Side-chain swaps in a minibinder against CsgC

The target was the curli assembly protein CsgC from Pollutimonas, or possibly one domain of it. The binding site lay along an exposed beta strand and took in a neighbouring strand and nearby loops.

Target sequence: MVADSNIQVWLETFAKAQPAVVVPYVRSSADTTLRYKVRTVKKSDTGKTVIGQGGVVTVLANVPAALSHMSLSRTPNDECEIDLVLSEAGAADRNYHFKCPD

Starting minibinder, 91 residues: EEERRGRLEAEFRAEEVKRFVRLVIRELRDIDPDVRRYLEEVIREADRKVRRIRLEDNEVWFKFDGFEFWVKFENPAQLRVVRRIFRRVAQ

Computed backbone of the complex, before any changes:
């Protein structure tokens, strides 16, 4: 059994970039080291795109940490989802699912 | 040759990573614009230390010092082209 830190995850969008850049952030109530895997699936009229990024981030207590950044082209009819997995030693993986921001 | 649908993996010099990526972009006619842009990012990271490319199943992984990227190629014809380019660059 692992007493998990209170972990918050969210996406920020930097729409000034062309295309817009989406960044997942994490904040933990305790110092921790997380392995992350971000997977983006976009389906449009022209096909399906699956891309991803991964790495390790050291997160200081209560300091937001950026995990990766993604440039995403959006069209009105696409379906776009982002899956994030956070792994911490000795704990079960945490899974997060987002619809891509507009 | 390793396994069927097998894993190909090698370490590359920066110019070899750039060549691999440029060839993939050039030879895949129907590459998704987001994938193309993503691969162009790989070129910008290629001067980092620890440059490995791995092909396993239908995914291409680019591993650098502290980062990794991957792209899934669902079209078998695209995957065959990517594997051929890998072998050509890796010798």
């Amino acid at each position: 059994m692992v007493a998990d830190s209170n972990i918050q995850v969210w996406l920020e969008t930097f729409a000034k970039a062309q295309p817009a850049v989406v960044v997942p952030y994490v904040r933990s109530s305790a110092d921790t080291t997380l392995r992350y895997k971000v997977r983006t699936v976009k389906k449009s009229d022209t096909g399906k795109t699956v891309i991803g990024q991964g790495g390790v981030v050291t997160v200081l207590a209560n300091v937001p940490a950026a995990l990766s950044h993604m440039s995403l082209s959006r069209t009105p009819n696409d379906e776009c989802e982002i899956d994030l997995v956070l792994s911490e030693a000795g704990a079960a993986d945490r899974n997060y699912h987002f619809k891509c921001p507009d | 040759e390793e396994e069927r649908r097998g894993r190909l993996e090698a370490e590359f010099r920066a110019e070899e990573v750039k060549r691999f990526v440029r060839l993939v972009i050039r030879e895949l006619r129907d590459i998704d614009p987001d994938v193309r842009r993503y691969l162009e990012e790989v070129i910008r990271e290629a001067d980092r230390k620890v440059r490995r490319i791995r092909l396993e199943d239908n995914e291409v992984w680019f591993k650098f010092d502290g980062f990794e990227f991957w792209v899934k190629f669902e079209n078998p014809a695209q995957l065959r082209v990517v594997r051929r380019i890998f072998r050509r660059v890796a010798q």

The binder's fourth strand paired with the target, with backbone hydrogen bonds from binder Glu68, Trp70 and Lys72 to target Gly54, Gly52 and Val50, respectively. Its second helix lay alongside, reaching target Lys42, Ile51, Gln53 and Ser73. A script chose swaps in the binder, and each trial was built on and compared with the best design so far, the current lead. All structures and outcomes here came from modelling, and none was checked by experiment.

Trial 1 combined p.Glu41Gln and p.Lys72Glu, for a large predicted gain in binding. On the pairing strand, binder Lys72 had placed a positive charge beside target Arg39. Glu72 turned that repulsion into a salt bridge and kept the backbone bond to Val50. In the second helix, Glu41 had only grazed target His69, and Gln41 found no steady partner. Binder Asp32 also gained a salt bridge to target Lys42. The charge reversal seemed the likeliest cause, though it was not isolated. Both swaps were carried forward.

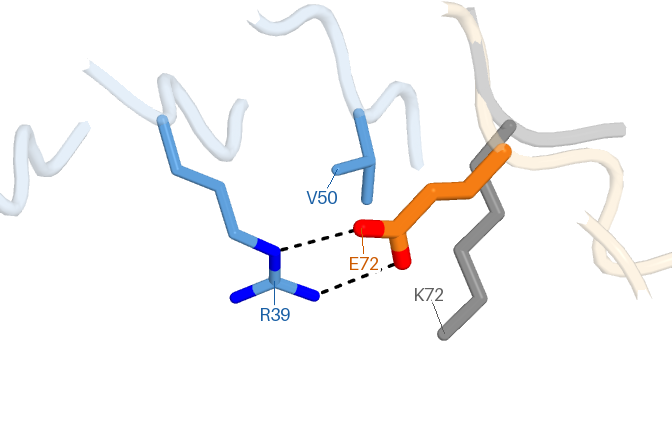
The p.Lys72Glu swap beside target Arg39 and Val50, with the old side chain in gray, the new one in orange and target residues in blue. These views use one predicted model apiece and draw its polar contacts as dashes; a bond that most other predictions lack is treated as absent in the text.

Trial 2, p.Phe69Asn, was predicted to weaken binding sharply. Phe69, in the pairing strand, had rested against target Gln53, whereas the smaller, polar asparagine only skimmed Gly52 and Gln53. The broad face of the ring probably supplied packing that an amide could not.

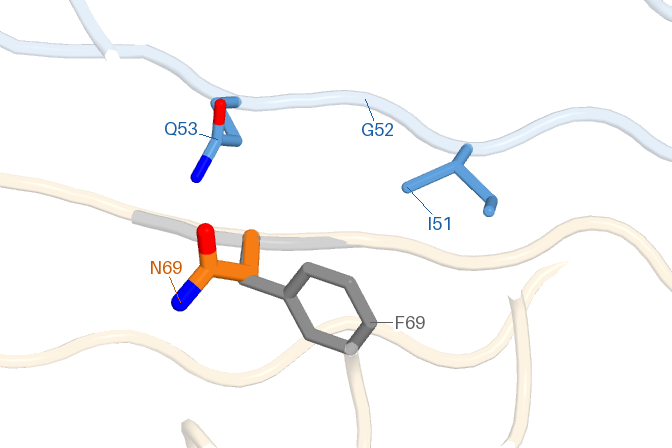
The p.Phe69Asn swap near target Ile51, Gly52 and Gln53.

Trial 3 paired p.Phe69Tyr with p.Glu72Ile and gave a much poorer predicted binder. Tyr69 still lay against target Gln53. Ile72 preserved the backbone bond and packing at target Val50, but a hydrocarbon side chain could not form the salt bridge to Arg39. That loss was the clearest suspect, although the tyrosine's added hydroxyl may have contributed.

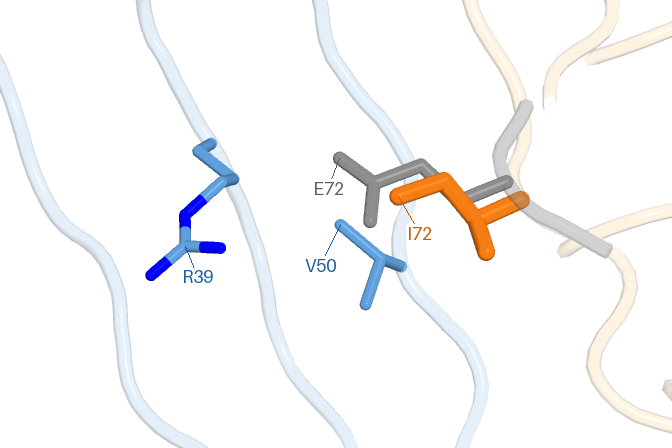
The p.Glu72Ile swap beside target Arg39 and Val50.

In trial 4, p.Trp70Tyr, predicted affinity decreased steeply. Trp70, midway along the pairing strand, had covered target Lys37, Gly52 and Gln53. Tyrosine kept the backbone bond to Gly52 and the contact with Lys37, but touched Arg39 in place of Gln53. Glycine leaves room for a wide ring to lie over a strand, and the smaller, hydroxyl-tipped ring may have suited that space less well.

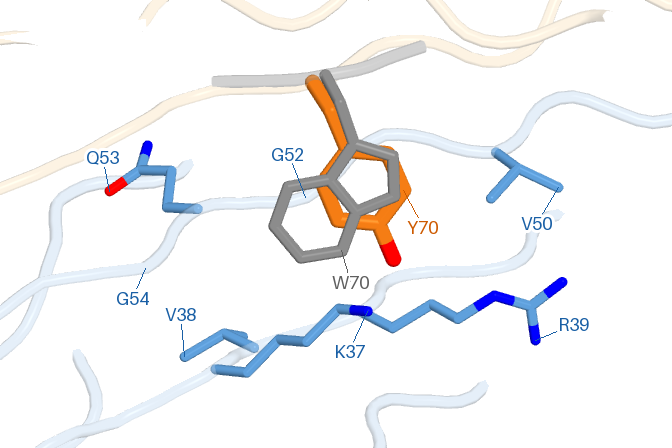
The p.Trp70Tyr swap among target Lys37, Arg39, Gly52 and Gln53.

Trial 5 made a single swap, p.Glu72Gln, which underperformed in silico. Glutamine has nearly the shape of glutamate and held on to target Val50, but without a charge it lost the salt bridge to Arg39. A few contacts shifted elsewhere, yet this close comparison suggested that the negative charge itself mattered.

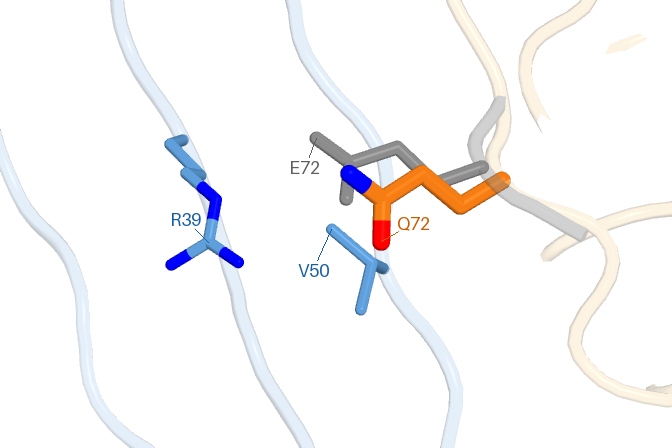
The p.Glu72Gln swap next to target Arg39 and Val50.

Trial 6 brought together p.Arg37Leu, p.Phe67Ile and p.Phe69Tyr, and the result was a predicted loss. Leu37, in the second helix, touched target Pro19 as arginine had. On the pairing strand, position 67 remained at the fringe of the interface and Tyr69 still met target Gln53. Binder Asp32 lost its salt bridge to target Lys42, but the contacts did not single out a responsible swap.

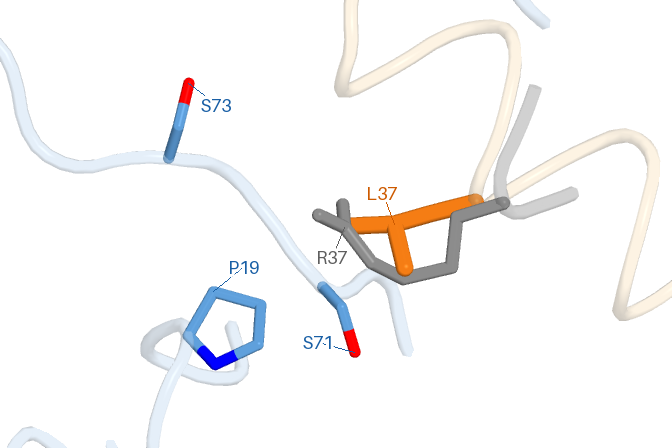
The p.Arg37Leu swap near target Pro19, Ser71 and Ser73.

Trial 7, with p.Val71Ile, p.Glu72Met and p.Glu74Lys, was predicted to weaken binding greatly. The larger Ile71 reached target Ile51, and binder Gly66 gained a backbone bond to target Val56. However, Met72 gave up the salt bridge to Arg39, and Lys74, in the loop after the strand, brought a positive charge close to target Lys48. The poorer charge match plausibly outweighed the added contacts.

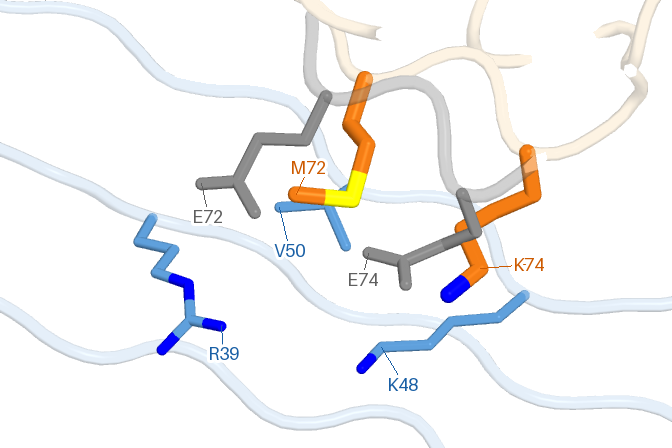
The p.Glu72Met and p.Glu74Lys swaps with target Arg39, Lys48 and Val50.

Trial 8 introduced p.Asp32Asn and p.Glu68Arg, and predicted affinity decreased by a wide margin. In the loop before the second helix, Asn32 kept the hydrogen bond to target Thr49 but lost the packing there and the salt bridge to Lys42. Arg68 maintained the strand pairing at target Gly54 while placing its charge near Lys37. Each swap removed an acid facing a positive surface, and either could have been costly.

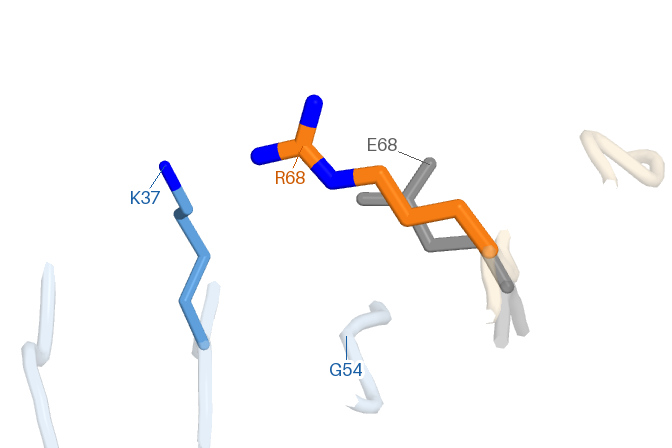
The p.Glu68Arg swap beside target Lys37 and Gly54.

Trial 9, p.Glu72Ser, yielded a poorer predicted binder. The contacts with target Val50 survived, but the short, neutral serine offered no salt bridge to Arg39. A polar group alone was apparently no substitute for glutamate.

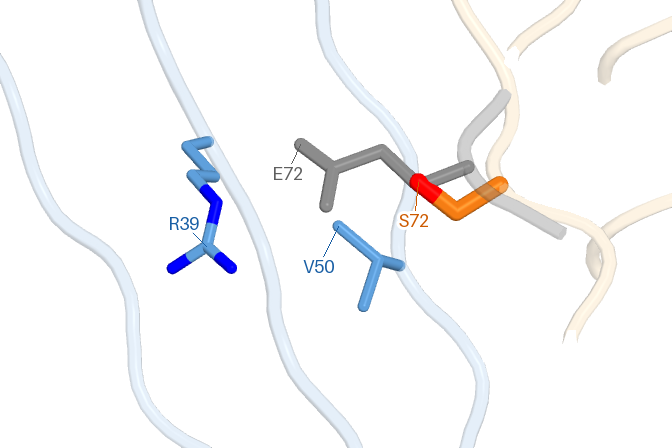
The p.Glu72Ser swap near target Arg39 and Val50.

Trial 10 combined p.Tyr38Arg, p.Glu68Pro and p.Glu72Asp, with a large predicted loss. In the helix, Arg38 stayed against target Gln53 and bonded to the Gly52 backbone, but dropped tyrosine's contacts with Ile51 and Ser71. Pro68 lost the backbone bond to target Gly54, in keeping with proline's missing amide hydrogen and poor fit in strands. Asp72 made no salt bridge to Arg39. With so much disturbed, the blame could not be divided.

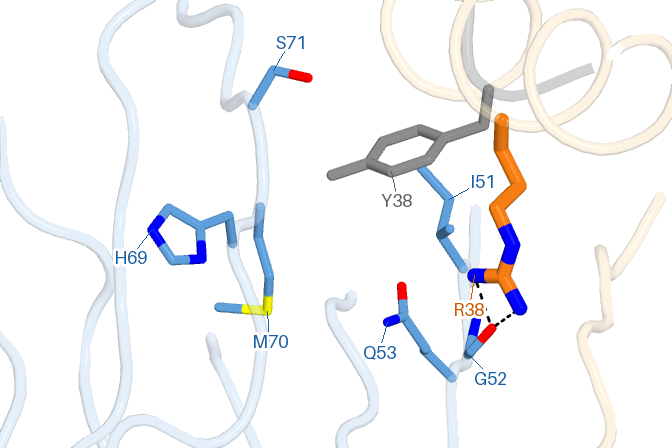
The p.Tyr38Arg swap among target Ile51, Gly52, Gln53 and Ser71.

Trial 11, p.Arg37Lys with p.Glu72Ala, underperformed badly in silico. Lys37 in the binder's helix slipped off target Pro19 and only brushed Gln18 and Ser71. Ala72 retained the Val50 contacts but had nothing to offer Arg39, and the salt bridge from binder Asp32 to target Lys42 disappeared too. These losses probably acted together.

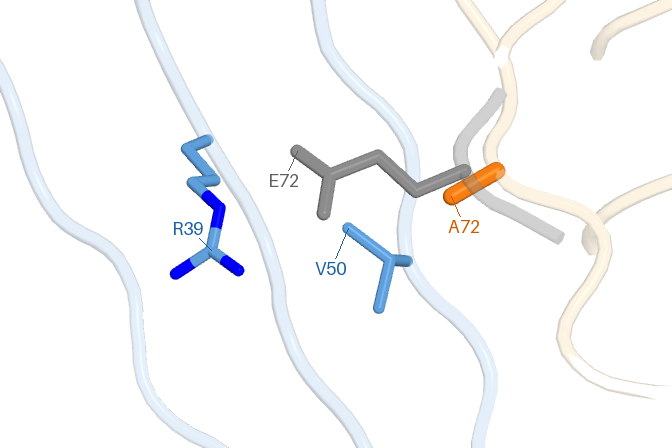
The p.Glu72Ala swap beside target Arg39 and Val50.

Trial 12, p.Tyr38Gln, was predicted to strengthen binding. Binder Tyr38 had leaned on target Ile51 and Gln53 and bonded to the Ser71 backbone. Glutamine instead formed hydrogen bonds to the Gly52 backbone and to Gln53. Binder Gly66 also paired with target Val56, and Trp70 reached Arg39. A slim amide that can both donate and accept hydrogen bonds seemed to suit this polar spot, and may have let the strands settle together. This design became the current lead.

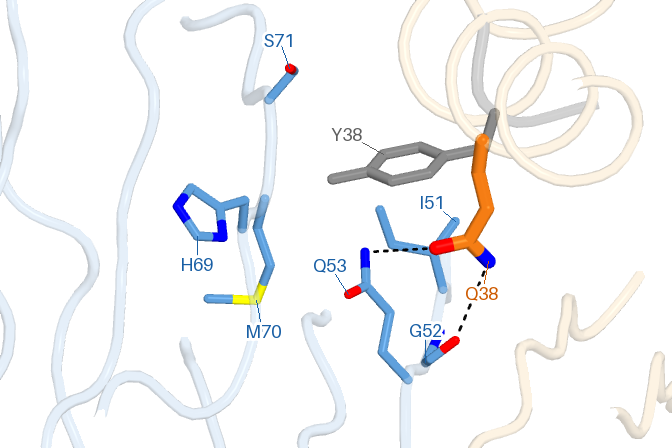
The p.Tyr38Gln swap among target Ile51, Gly52, Gln53 and Ser71.

Trial 13 tried p.Glu68Tyr and p.Trp70Phe, leaving predicted affinity essentially unchanged. Both positions kept their strand pairing. Phe70 traded contact with target Gln53 for Ile51, while Tyr68 lay against Gln53 and hydrogen bonded to the backbone of target Tyr36. Binder Gln38 lost its bond to Gln53. The new tyrosine may have compensated for the smaller ring at 70, or phenylalanine may simply have been tolerated. Neither swap was kept.

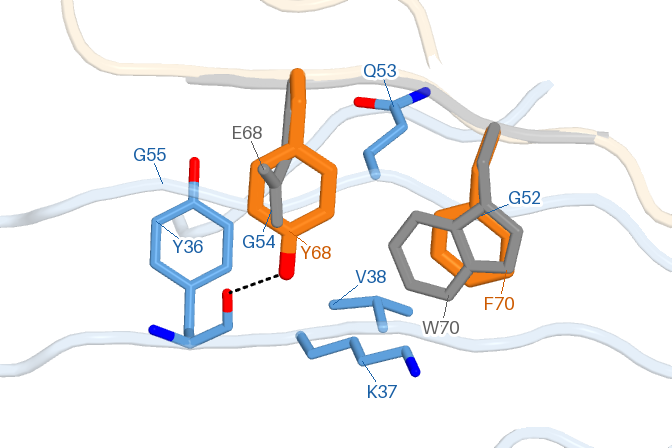
The p.Trp70Phe and p.Glu68Tyr swaps near target Tyr36, Lys37, Gly52, Gln53 and Gly54.

In trial 14, p.Phe69Tyr and p.Glu72Gln together produced a predicted loss. Tyr69 preserved the contact with target Gln53, while Gln72 lost the salt bridge to Arg39, and binder Trp70 lost touch with that arginine too. Gln72 alone had been unfavorable in trial 5, so it could have accounted for the result without any harm from the tyrosine.

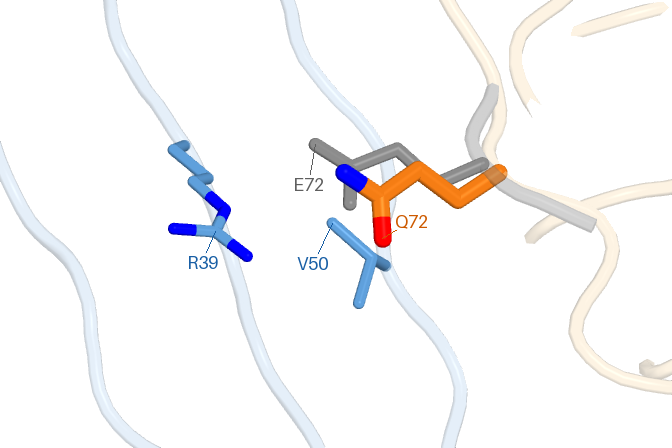
The p.Glu72Gln swap with target Arg39 and Val50.

Trial 15 made p.Asp34Phe and p.Gln38Ser in the second helix, and predicted affinity decreased. Asp34 had formed a salt bridge with target Lys42 and hydrogen bonds with Ser73. Phenylalanine replaced these with packing against Thr40, Ile51 and Leu72. Ser38 touched Ile51 but lacked glutamine's bonds to Gly52 and Gln53. The new packing, even with a salt bridge from binder Glu68 to target Lys37, apparently did not repay the lost polar contacts.

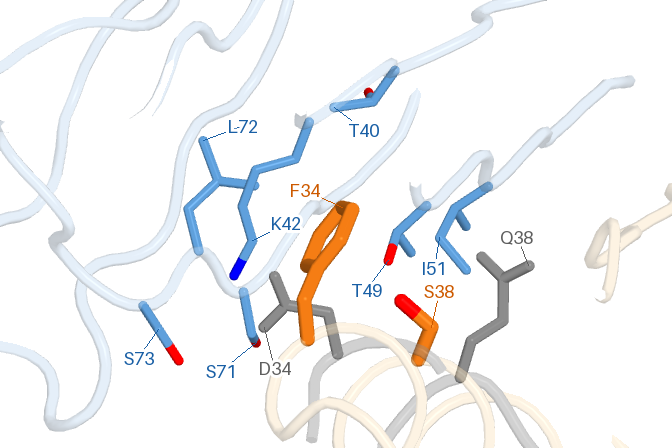
The p.Asp34Phe and p.Gln38Ser swaps near target Thr40, Lys42, Ile51, Leu72 and Ser73.

Trial 16, p.Glu72Asp, was predicted to weaken binding. Aspartate kept the negative charge and the contacts with target Val50, yet the salt bridge to Arg39 vanished, even as binder Glu74 gained one to target Lys48. Aspartate is one carbon shorter than glutamate, so the position seemed to need reach as well as charge.

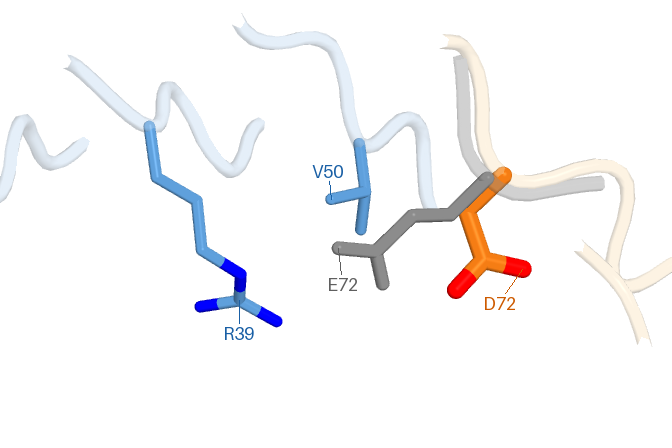
The p.Glu72Asp swap beside target Arg39 and Val50.

Trial 17 combined p.Pro33Gly, p.Phe67Arg and p.Gln78Glu, and outperformed the current lead in silico. At the start of the pairing strand, Phe67 had only skimmed target Gly54 and Gly55, whereas the long, polar Arg67 hydrogen bonded to Gln53 and the Gly54 backbone. Neither Gly33 in the second helix nor Glu78 in the third made steady target contact. Binder Gln41 gained a bond to Gln53, and Gln38 settled against Ile51. Arginine offered the most visible explanation, but it was not tested alone. All three swaps were carried forward.

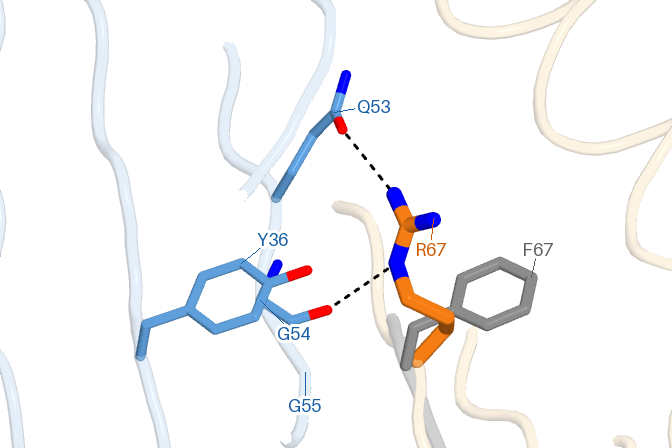
The p.Phe67Arg swap near target Tyr36, Gln53, Gly54 and Gly55.

Trial 18, p.Glu68Ala, made no appreciable difference to predicted binding. Alanine kept both the backbone bond and the packing at target Gly54, suggesting that this position contributed mainly through its main chain. The current lead retained Glu68.

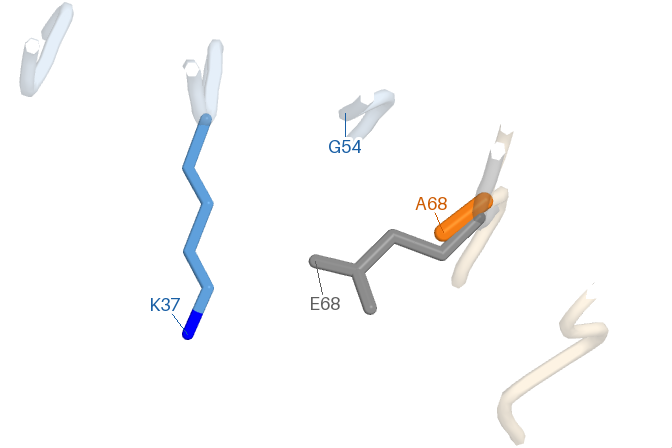
The p.Glu68Ala swap beside target Lys37 and Gly54.

The best design overall came from trial 17 and carried p.Pro33Gly, p.Tyr38Gln, p.Glu41Gln, p.Phe67Arg, p.Lys72Glu and p.Gln78Glu. It was a far better predicted binder than the starting design, with a confidently modelled interface.

Final sequence: EEERRGRLEAEFRAEEVKRFVRLVIRELRDIDGDVRRQLEQVIREADRKVRRIRLEDNEVWFKFDGREFWVEFENPAELRVVRRIFRRVAQ

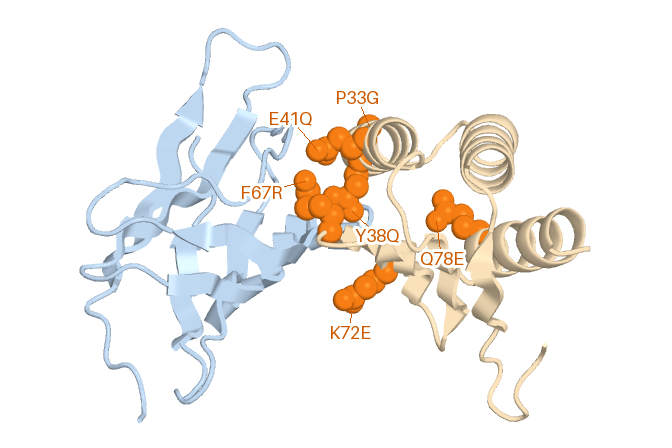
The whole final complex, with the target in pale blue, the binder in pale orange and side chains that differ from the start as orange spheres.

Taken together, the predictions favored a binder strand paired with target Val50, Gly52, Gly54 and Val56 through the backbone of binder positions 72, 70, 68 and 66. The clearest side-chain preference was for glutamate at 72, charged and long enough to reach target Arg39. They also favored an aromatic ring at 69 against Gln53 and tryptophan at 70 over Lys37 and Gly52, although phenylalanine at 70 held level when accompanied by Tyr68. Position 68 itself could be as small as alanine.

Around that strand, the models favored hydrogen-bonding side chains near target Gln53: glutamine at binder 38 and, on evidence from combined swaps, Gln41 and Arg67. Combined swaps likewise supported keeping binder Asp32 and Asp34 facing target Lys42, Glu74 facing Lys48, and Arg37 against Pro19. The predictions argued against shortening or neutralizing Glu72, and against asparagine at 69 or tyrosine at 70. Less directly, they disfavored proline in the pairing strand and positive charges beside target Lys37, Arg39 or Lys48.